Mutating a minibinder against bacterial 3-oxoacyl-ACP reductase

The starting design is a 72-residue helical minibinder that rests its first and third helices on the reductase, an enzyme of fatty acid synthesis. All structures and binding effects here are inferred by computation, not observed.

Target: MLTGKNVLITGSNRGIGKAFVEAFAKQQCNIWACARKHSEEFETQMAEIASQNGVWIRPVYFELTDSEEMKAAIKQVLKSGENIDVLINNAGIAHGGLFSMTRMQTIREVFDINVFAPMELTQLILRKMMRQKSGSIINMSSVAALNVRAGNSAYGTSKAAVKAWTAVLGAETAQYGIRVNAIAPSLTDTDMGRAVQENAGENRLLPSAMGRMAKAEEIANVAVFLASDEASFVNGETIVVNGGGDCD

Starting design: MQEYTLEEAQLNAPIVEEFFLENFGEFGDEPKYKRALKHFLVVKKGAENGELNQEAVDDFLDAQDDFKKDQR

Predicted structure:
Amino acid sequence: MLTGKNVLITGSNRGIGKAFVEAFAKQQCNIWACARKHSEEFETQMAEIASQNGVWIRPVYFELTDSEEMKAAIKQVLKSGENIDVLINNAGIAHGGLFSMTRMQTIREVFDINVFAPMELTQLILRKMMRQKSGSIINMSSVAALNVRAGNSAYGTSKAAVKAWTAVLGAETAQYGIRVNAIAPSLTDTDMGRAVQENAGENRLLPSAMGRMAKAEEIANVAVFLASDEASFVNGETIVVNGGGDCD
Amino acid sequence: MQEYTLEEAQLNAPIVEEFFLENFGEFGDEPKYKRALKHFLVVKKGAENGELNQEAVDDFLDAQDDFKKDQR
């Protein structure tokens, strides 16, 4: 399906990002696994996944908000001469708080990481994909981009910007054989939904109409589909993955 | 200008509580998450009692911003 394709994934060290690494390695993809800081634990985890699946996984380190680190890291990736077939802009931060109590510095930082850094990274890689005449870019939006909810002035609006950017870029790059799509997940179970339930103290709520949260693997499976030739006419789209929740 | 009202703190508390609950599973063991939660609970309790301490609010907002550094 994706055998031999090369995938660059930001935020690879935990949560959904690690699930992306696992899912694409299982599809016989090679991976540049990006993280903010070097750690032996991360290196060991990546080496184990690579060994289990018979692929290469190369850690790549840079701070998303440091343009010079990003440029240097991507320059090293590009030196290999290998195609970059898939870019997954997964790294991001969340914030929740009343708008009137949210410092503008906080809002700026959320946009720097969730919007501007992915845009800059994408510009660096897009030129390679244009020369290839092929590529798939997958951005992480959120159901917070779609649902009006108090507290989402920074986070939800940043994810709405990602959704809008995805659609525009997909239209612009289609002529080069490049597709650009986003995934908008709801709350995803990264080994803990029970604590949320217990602390709420209510007979509410299942996080979705399916009676549970999505697993990180289920989000990753959507990314695998979007990256594949089975999604060849899916472009500029944001795919909601919420189990039929209260989104739309 | 950092003066927050009691009403703002009362409106903010359930919003921020939801944020911590949503992130407990991934980050609940992280020192910066725990520190931010501790500071939040001080502000939440004050607001429930009809009392607001501006320094406590600032300490919480600083801790919440510091926790963002761990999310990326």

Helix 1 lies along the target's Ala94 to Met101 stretch and reaches its Arg149 and Arg14. Helix 3 faces the target's Arg103, Ile93 and Glu109. Each step mutates the current lead, initially this design. Mutated residues are the binder's, and the partners they touch are the target's.

1. Q: In helix 3, Asp65 pairs with Arg103 and Gln71 hydrogen-bonds to Arg14 and Ala94; terminal Arg72 pairs with Glu63 and Glu109. Does Asp65→Glu + Gln71→Asn + Arg72→Lys push predicted affinity up or down? A: Far down. No reliable pose emerges. Charges are preserved, so altered reach may be responsible.

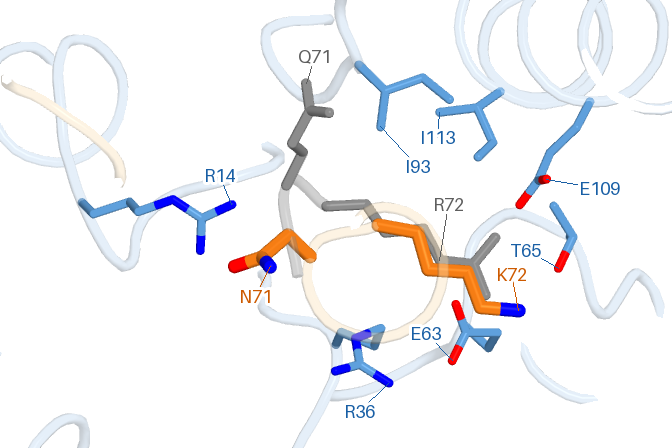
Gln71→Asn and Arg72→Lys overlaid on the earlier pose near Arg14, Glu63 and Glu109, with old side chains gray, new ones orange and target residues blue. Each close-up shows one of several predicted models, with close polar atoms joined by dashes; a bond that most other predictions lack is treated as absent in the text.

2. Q: Tyr4, in the opening loop, and Glu8, in helix 1, touch Met101; Leu61, in helix 3, touches Arg103. Does Tyr4→Leu + Glu8→Arg + Leu61→Tyr tighten or loosen the modelled complex? A: It loosens it greatly. The binder's placement becomes uncertain, and no single mutation can be blamed.

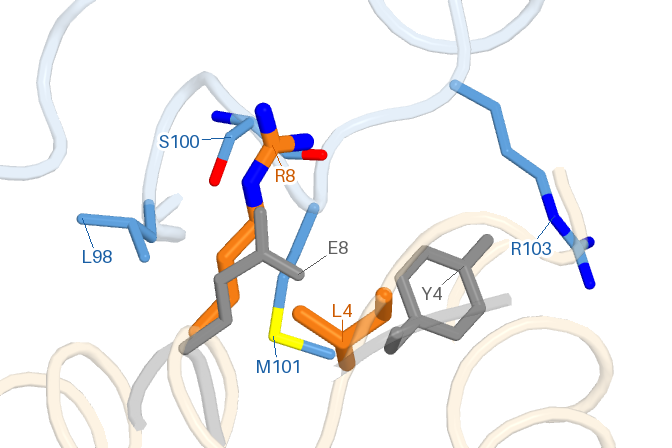
Tyr4→Leu and Glu8→Arg overlaid on the earlier pose beside Leu98, Ser100 and Met101.

3. Q: Tyr4 rests against Met101. How does Tyr4→Gly alone change predicted binding? A: It erodes it severely, leaving no trustworthy pose. Glycine has no side chain and loosens the backbone, so covering Met101 probably matters.

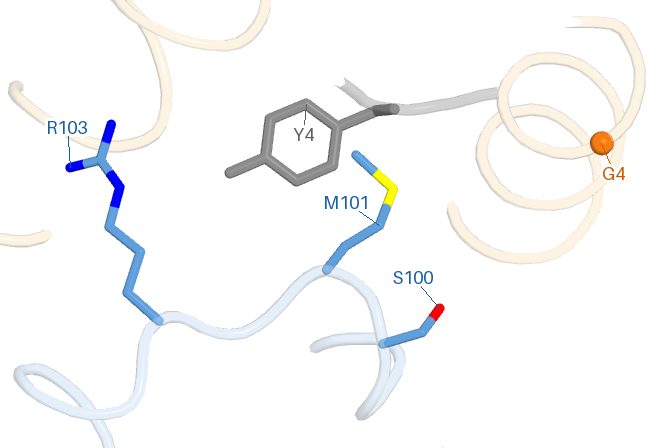
Tyr4→Gly overlaid on the earlier pose beside Met101.

4. Q: Glu22, in helix 1, pairs with Arg149; Asp58 and Leu61, in helix 3, meet Arg103. Is Glu22→Asp + Asp58→Val + Leu61→Phe predicted to bind less well than the current lead? A: Yes, far less well. The model finds no convincing placement; a shortened acid or crowding at Arg103 could contribute.

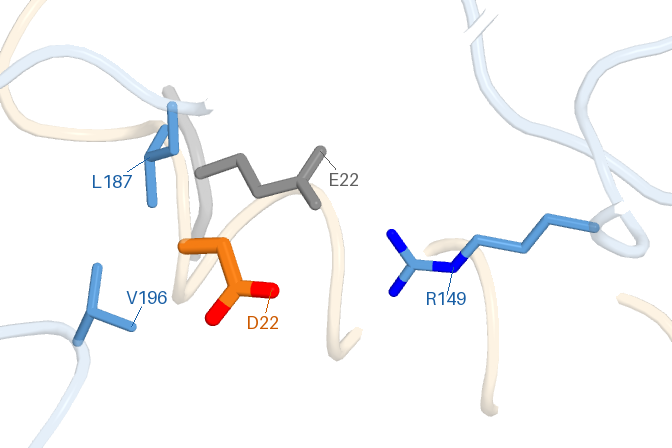
Glu22→Asp overlaid on the earlier pose near Arg149 and Leu187.

5. Q: Asp58 forms a salt bridge with Arg103. Which way does Asp58→His move predicted affinity? A: Up, and this becomes the current lead. His58 makes no lasting contact, so the contacts do not explain the gain. The bridge seems dispensable, perhaps because the binder's Asp62 and Asp65 also serve Arg103.

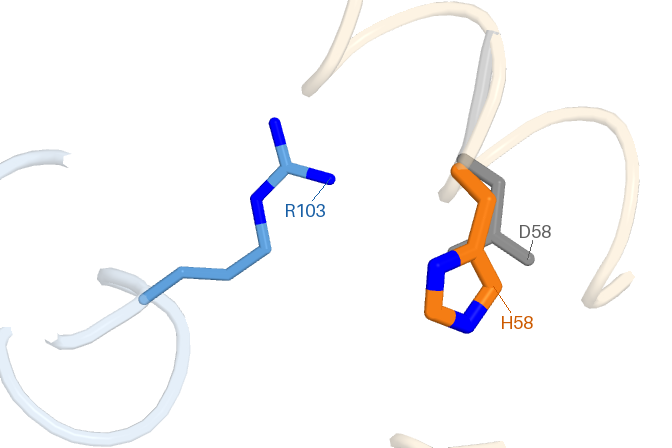
Asp58→His near the target's Arg103.

6. Q: Tyr4 touches Met101, Glu18 in helix 1 grazes Arg149, and Gln64 in helix 3 hydrogen-bonds to the Gly96 backbone. In the model, does Tyr4→Glu + Glu18→Asp + Gln64→Glu tighten the complex or loosen it? A: It loosens it drastically, with no dependable pose. Possibly the new acids suit neither greasy Met101 nor the Gly96 backbone.

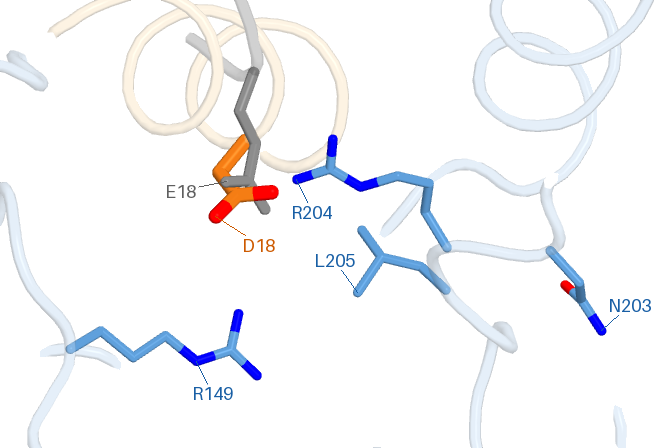
Glu18→Asp near the target's Arg149 and Arg204.

7. Q: Leu61 packs against Arg103 and hydrogen-bonds to it through backbone. What does Leu61→Asp do to computed binding? A: It erodes it sharply. Asp61 touches Arg103 without forming a salt bridge, and the binder's Gln64 loses Gly96. The site seems to favor nonpolar packing along the arginine over another charge.

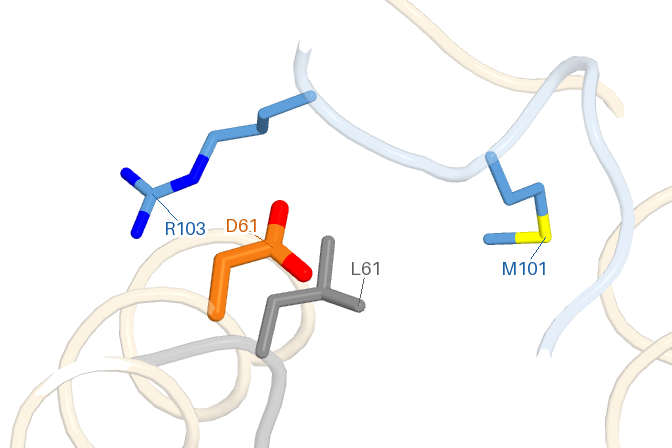
Leu61→Asp beside Met101 and Arg103.

8. Q: Tyr4 touches Met101; in helix 3, Lys68 pairs with Glu109 and Gln71 hydrogen-bonds to Ala94. Does Tyr4→Phe + Lys68→Met + Gln71→Met bind less well in the model? A: No, it binds better, and all three are carried forward. Phe4 retains Met101, Met68 spreads over Ile93, His95, Thr106, Glu109 and Val110, and Met71 covers Ile93 and Ala94. Nonpolar burial plausibly outweighs the lost polar bonds, though credit cannot be divided.

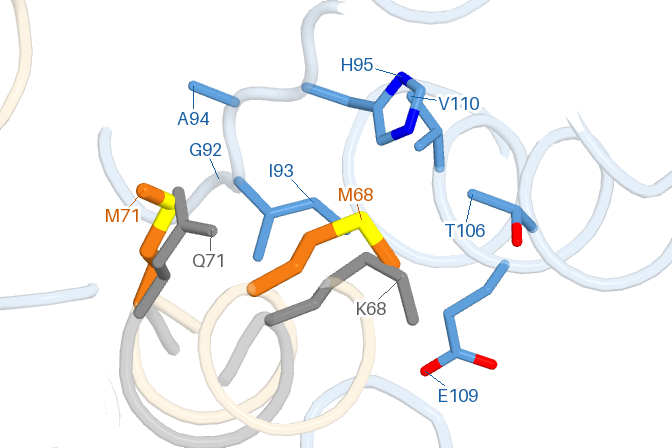
Lys68→Met and Gln71→Met among Ile93, Ala94, His95 and Val110.

9. Q: Phe24, in helix 1, leans on Ala195. Does Phe24→Arg send predicted affinity up or down? A: Neither, it seems, so the current lead stays. Arg24 only brushes Asn199, suggesting that the ring contributes little.

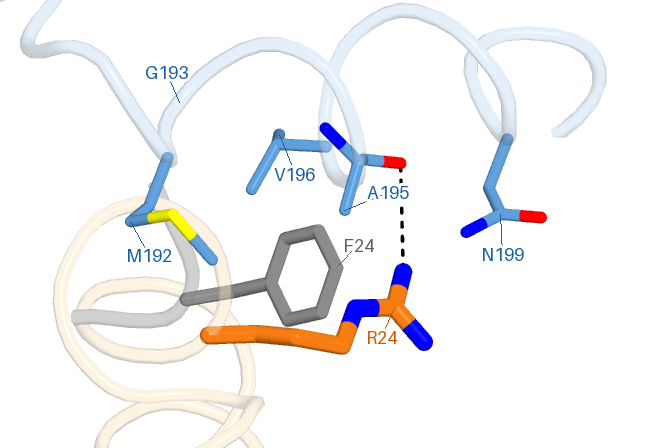
Phe24→Arg near Ala195 and Asn199.

10. Q: Phe4 touches Met101, Glu26 in helix 1 touches Arg14, and Lys69 in helix 3 touches Glu109. Is the modelled complex tighter or looser with Phe4→Lys + Glu26→Asp + Lys69→Tyr? A: Looser. Lys4 and Tyr69 keep those partners, and Lys4 hydrogen-bonds to Ser100, but Asp26 loses Arg14. Shorter reach or the missing Phe4 ring may be the cost.

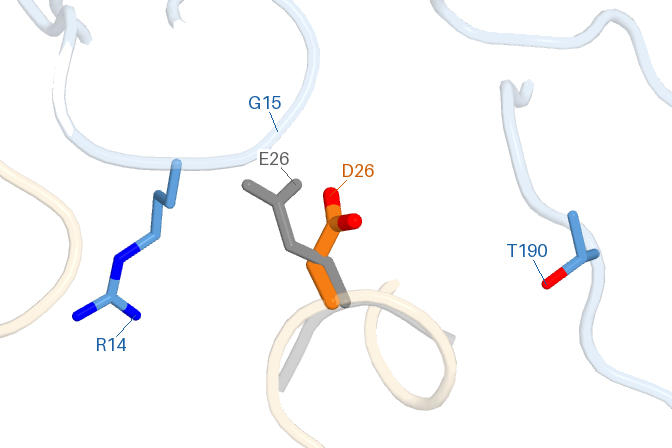
Glu26→Asp near the target's Arg14.

11. Q: Phe4 covers Met101, Glu18 now pairs with Arg149 and Arg204, and Phe24 meets Ala195. How does Phe4→Asp + Glu18→Gln + Phe24→Gln affect predicted binding? A: It erodes it. Asp4 still touches Met101, Gln18 merely skims Arg149, and Gln24 has no stable partner. Lost salt bridges and charge against Met101 are plausible causes.

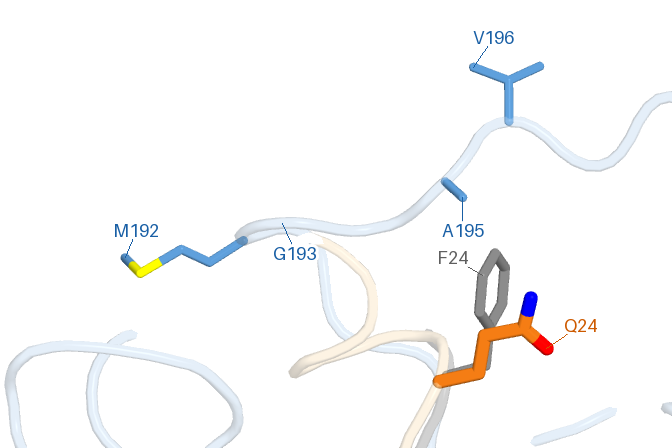
Phe24→Gln near Ala195 and Val196.

12. Q: Phe24 contacts Ala195, while Asn23 in helix 1 and Leu37 in helix 2 have no regular partners. Is Asn23→Gln + Phe24→Gln + Leu37→Lys predicted to bind less well? A: No, it binds better and becomes the current lead. Gln23 grazes Ala94, Gln24 grazes Arg194 and Val196, and Lys37 stays clear; the binder's Arg72 gains a backbone hydrogen bond to Arg36. These sparse changes explain little, but suggest Gln24 was not the problem in step 11.

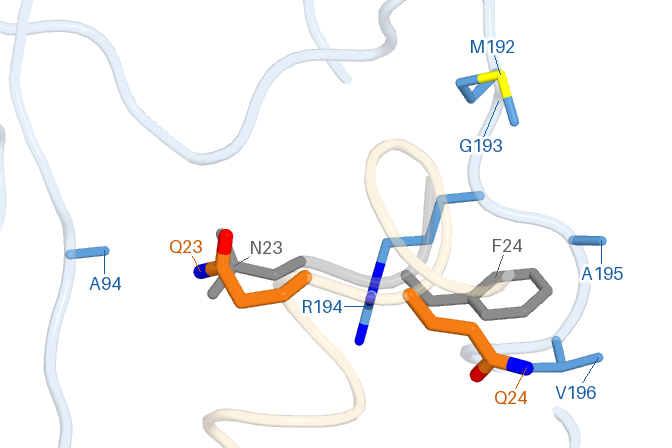
Asn23→Gln and Phe24→Gln near Ala94, Arg194 and Val196.

13. Q: Phe4 sits on Met101, Glu18 pairs with Arg149, and Gln24 skims Arg194 and Val196. Does Phe4→Trp + Glu18→Arg + Gln24→Glu raise or lower predicted affinity? A: It lowers it steeply. Arg18 brings positive charge against Arg149, a likely repulsion, and Glu24 loses contact. Trp4 keeps Met101, but the binder's Glu8 and Leu11 leave Leu98, so bulk may also hurt.

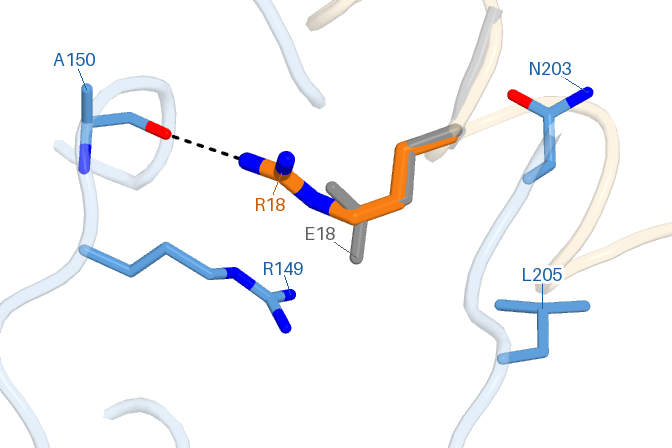
Glu18→Arg beside the target's Arg149.

14. Q: In helix 1, Glu8 hydrogen-bonds to Ser100 and Ile15 nestles among Gly97, Leu98, Ala150 and Gly151; Met68 spans the Ile93 patch. Does Glu8→Gln + Ile15→Lys + Met68→Ile tighten or loosen the computed complex? A: It loosens it. Gln8 keeps only Met101, Lys15 loses Gly97, and Ile68 retains just Ile93 and His95. Thinner packing and charge in a nonpolar hollow may both contribute.

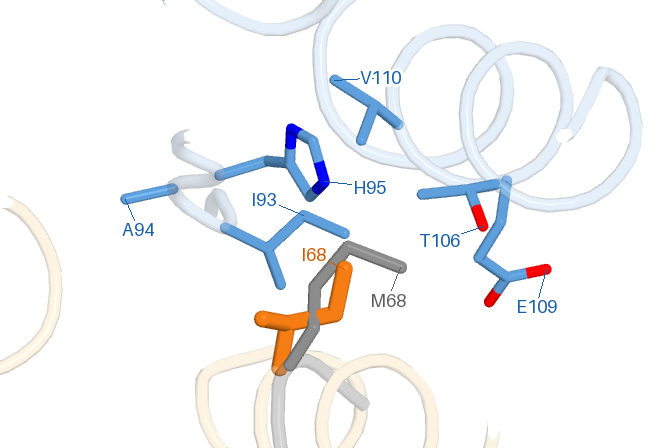
Met68→Ile near Ile93, His95 and Val110.

15. Q: Gln64 hydrogen-bonds to the Gly96 backbone. How does Gln64→Lys alter modelled binding? A: It erodes it. Lys64 keeps that bond and adds one to His95, but the binder's Met68 loses Ile93, Glu109 and Val110. The extra bond apparently costs more in neighboring packing than it returns.

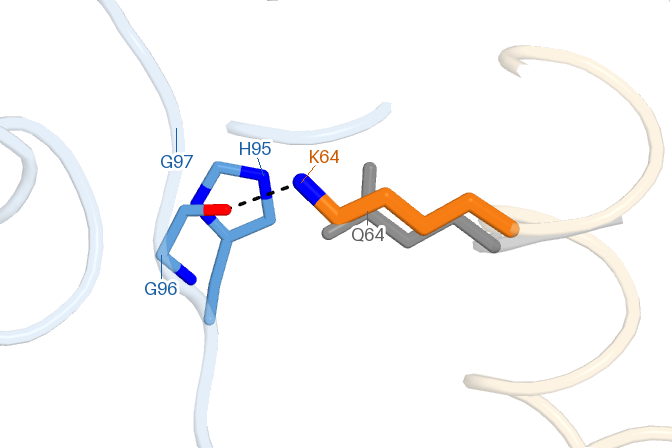
Gln64→Lys beside His95 and Gly96.

16. Q: Gln64 bonds to Gly96, Met68 covers the Ile93 patch, and Arg72 pairs with Glu63 close to the like-charged Arg36. Is Gln64→Met + Met68→Ala + Arg72→Tyr predicted to bind less well than the current lead? A: No, about as well, and it is not kept. Met64 and Ala68 make only glancing contact, while Tyr72 hydrogen-bonds to Glu63 and packs against the target's Arg36, Leu64, Ile93 and Ile113. The neutral ring may offset the losses.

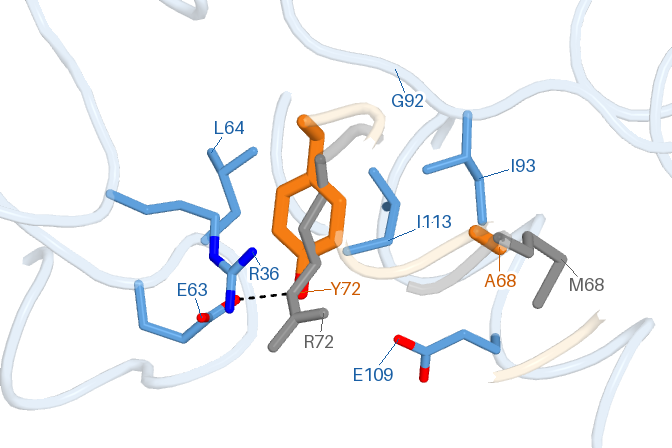
Met68→Ala and Arg72→Tyr near Arg36, Glu63, Ile93 and Ile113.

17. Q: Leu61 lies against Arg103. Does Leu61→Tyr alone push predicted affinity up or down? A: Far down. Tyr61 touches Arg103 and hydrogen-bonds to the Met101 backbone, but the binder's Leu11 loses Leu98 and its Gln64 loses Gly96, as with Asp61. Leucine's size and nonpolar shape probably help seat both helices.

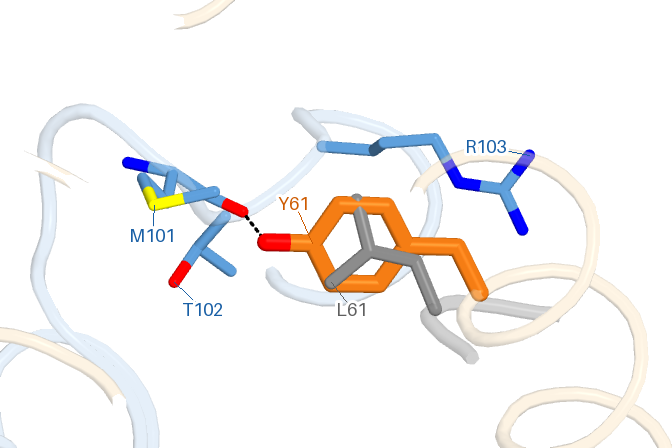
Leu61→Tyr beside Met101 and Arg103.

The best design is the lead from step 12, predicted to bind far better than the start, with a confidently modelled interface. It carries Tyr4→Phe + Asn23→Gln + Phe24→Gln + Leu37→Lys + Asp58→His + Lys68→Met + Gln71→Met.

Final design: MQEFTLEEAQLNAPIVEEFFLEQQGEFGDEPKYKRAKKHFLVVKKGAENGELNQEAVHDFLDAQDDFMKDMR

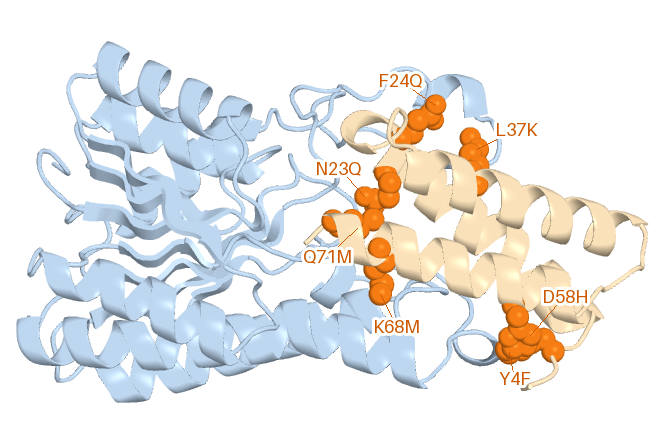
The final complex, with the target pale blue, the binder pale orange and side chains that differ from the start as orange spheres.

The predictions favor a nonpolar center bordered by acids. On the binder, that means phenylalanine or tyrosine at 4 over the target's Met101, Ile15 against Leu98, leucine at 61 along Arg103, and methionines at 68 and 71 over Ile93, although the small Ala68 is tolerated in a variant with Tyr72. The binder's Glu18, Glu26, Asp62 and Asp65 complement the target's Arg149, Arg14 and Arg103, and Gln64 supplies a hydrogen bond to Gly96. Position 24 is permissive, and 58 needs no acid.

Single mutations argue against glycine at 4, aspartate or tyrosine at 61, and lysine at 64. Less certainly, since they come in combinations, the predictions also disfavor charge at 4 or 15, a positive residue at 18, and shortened acids facing the target's arginines.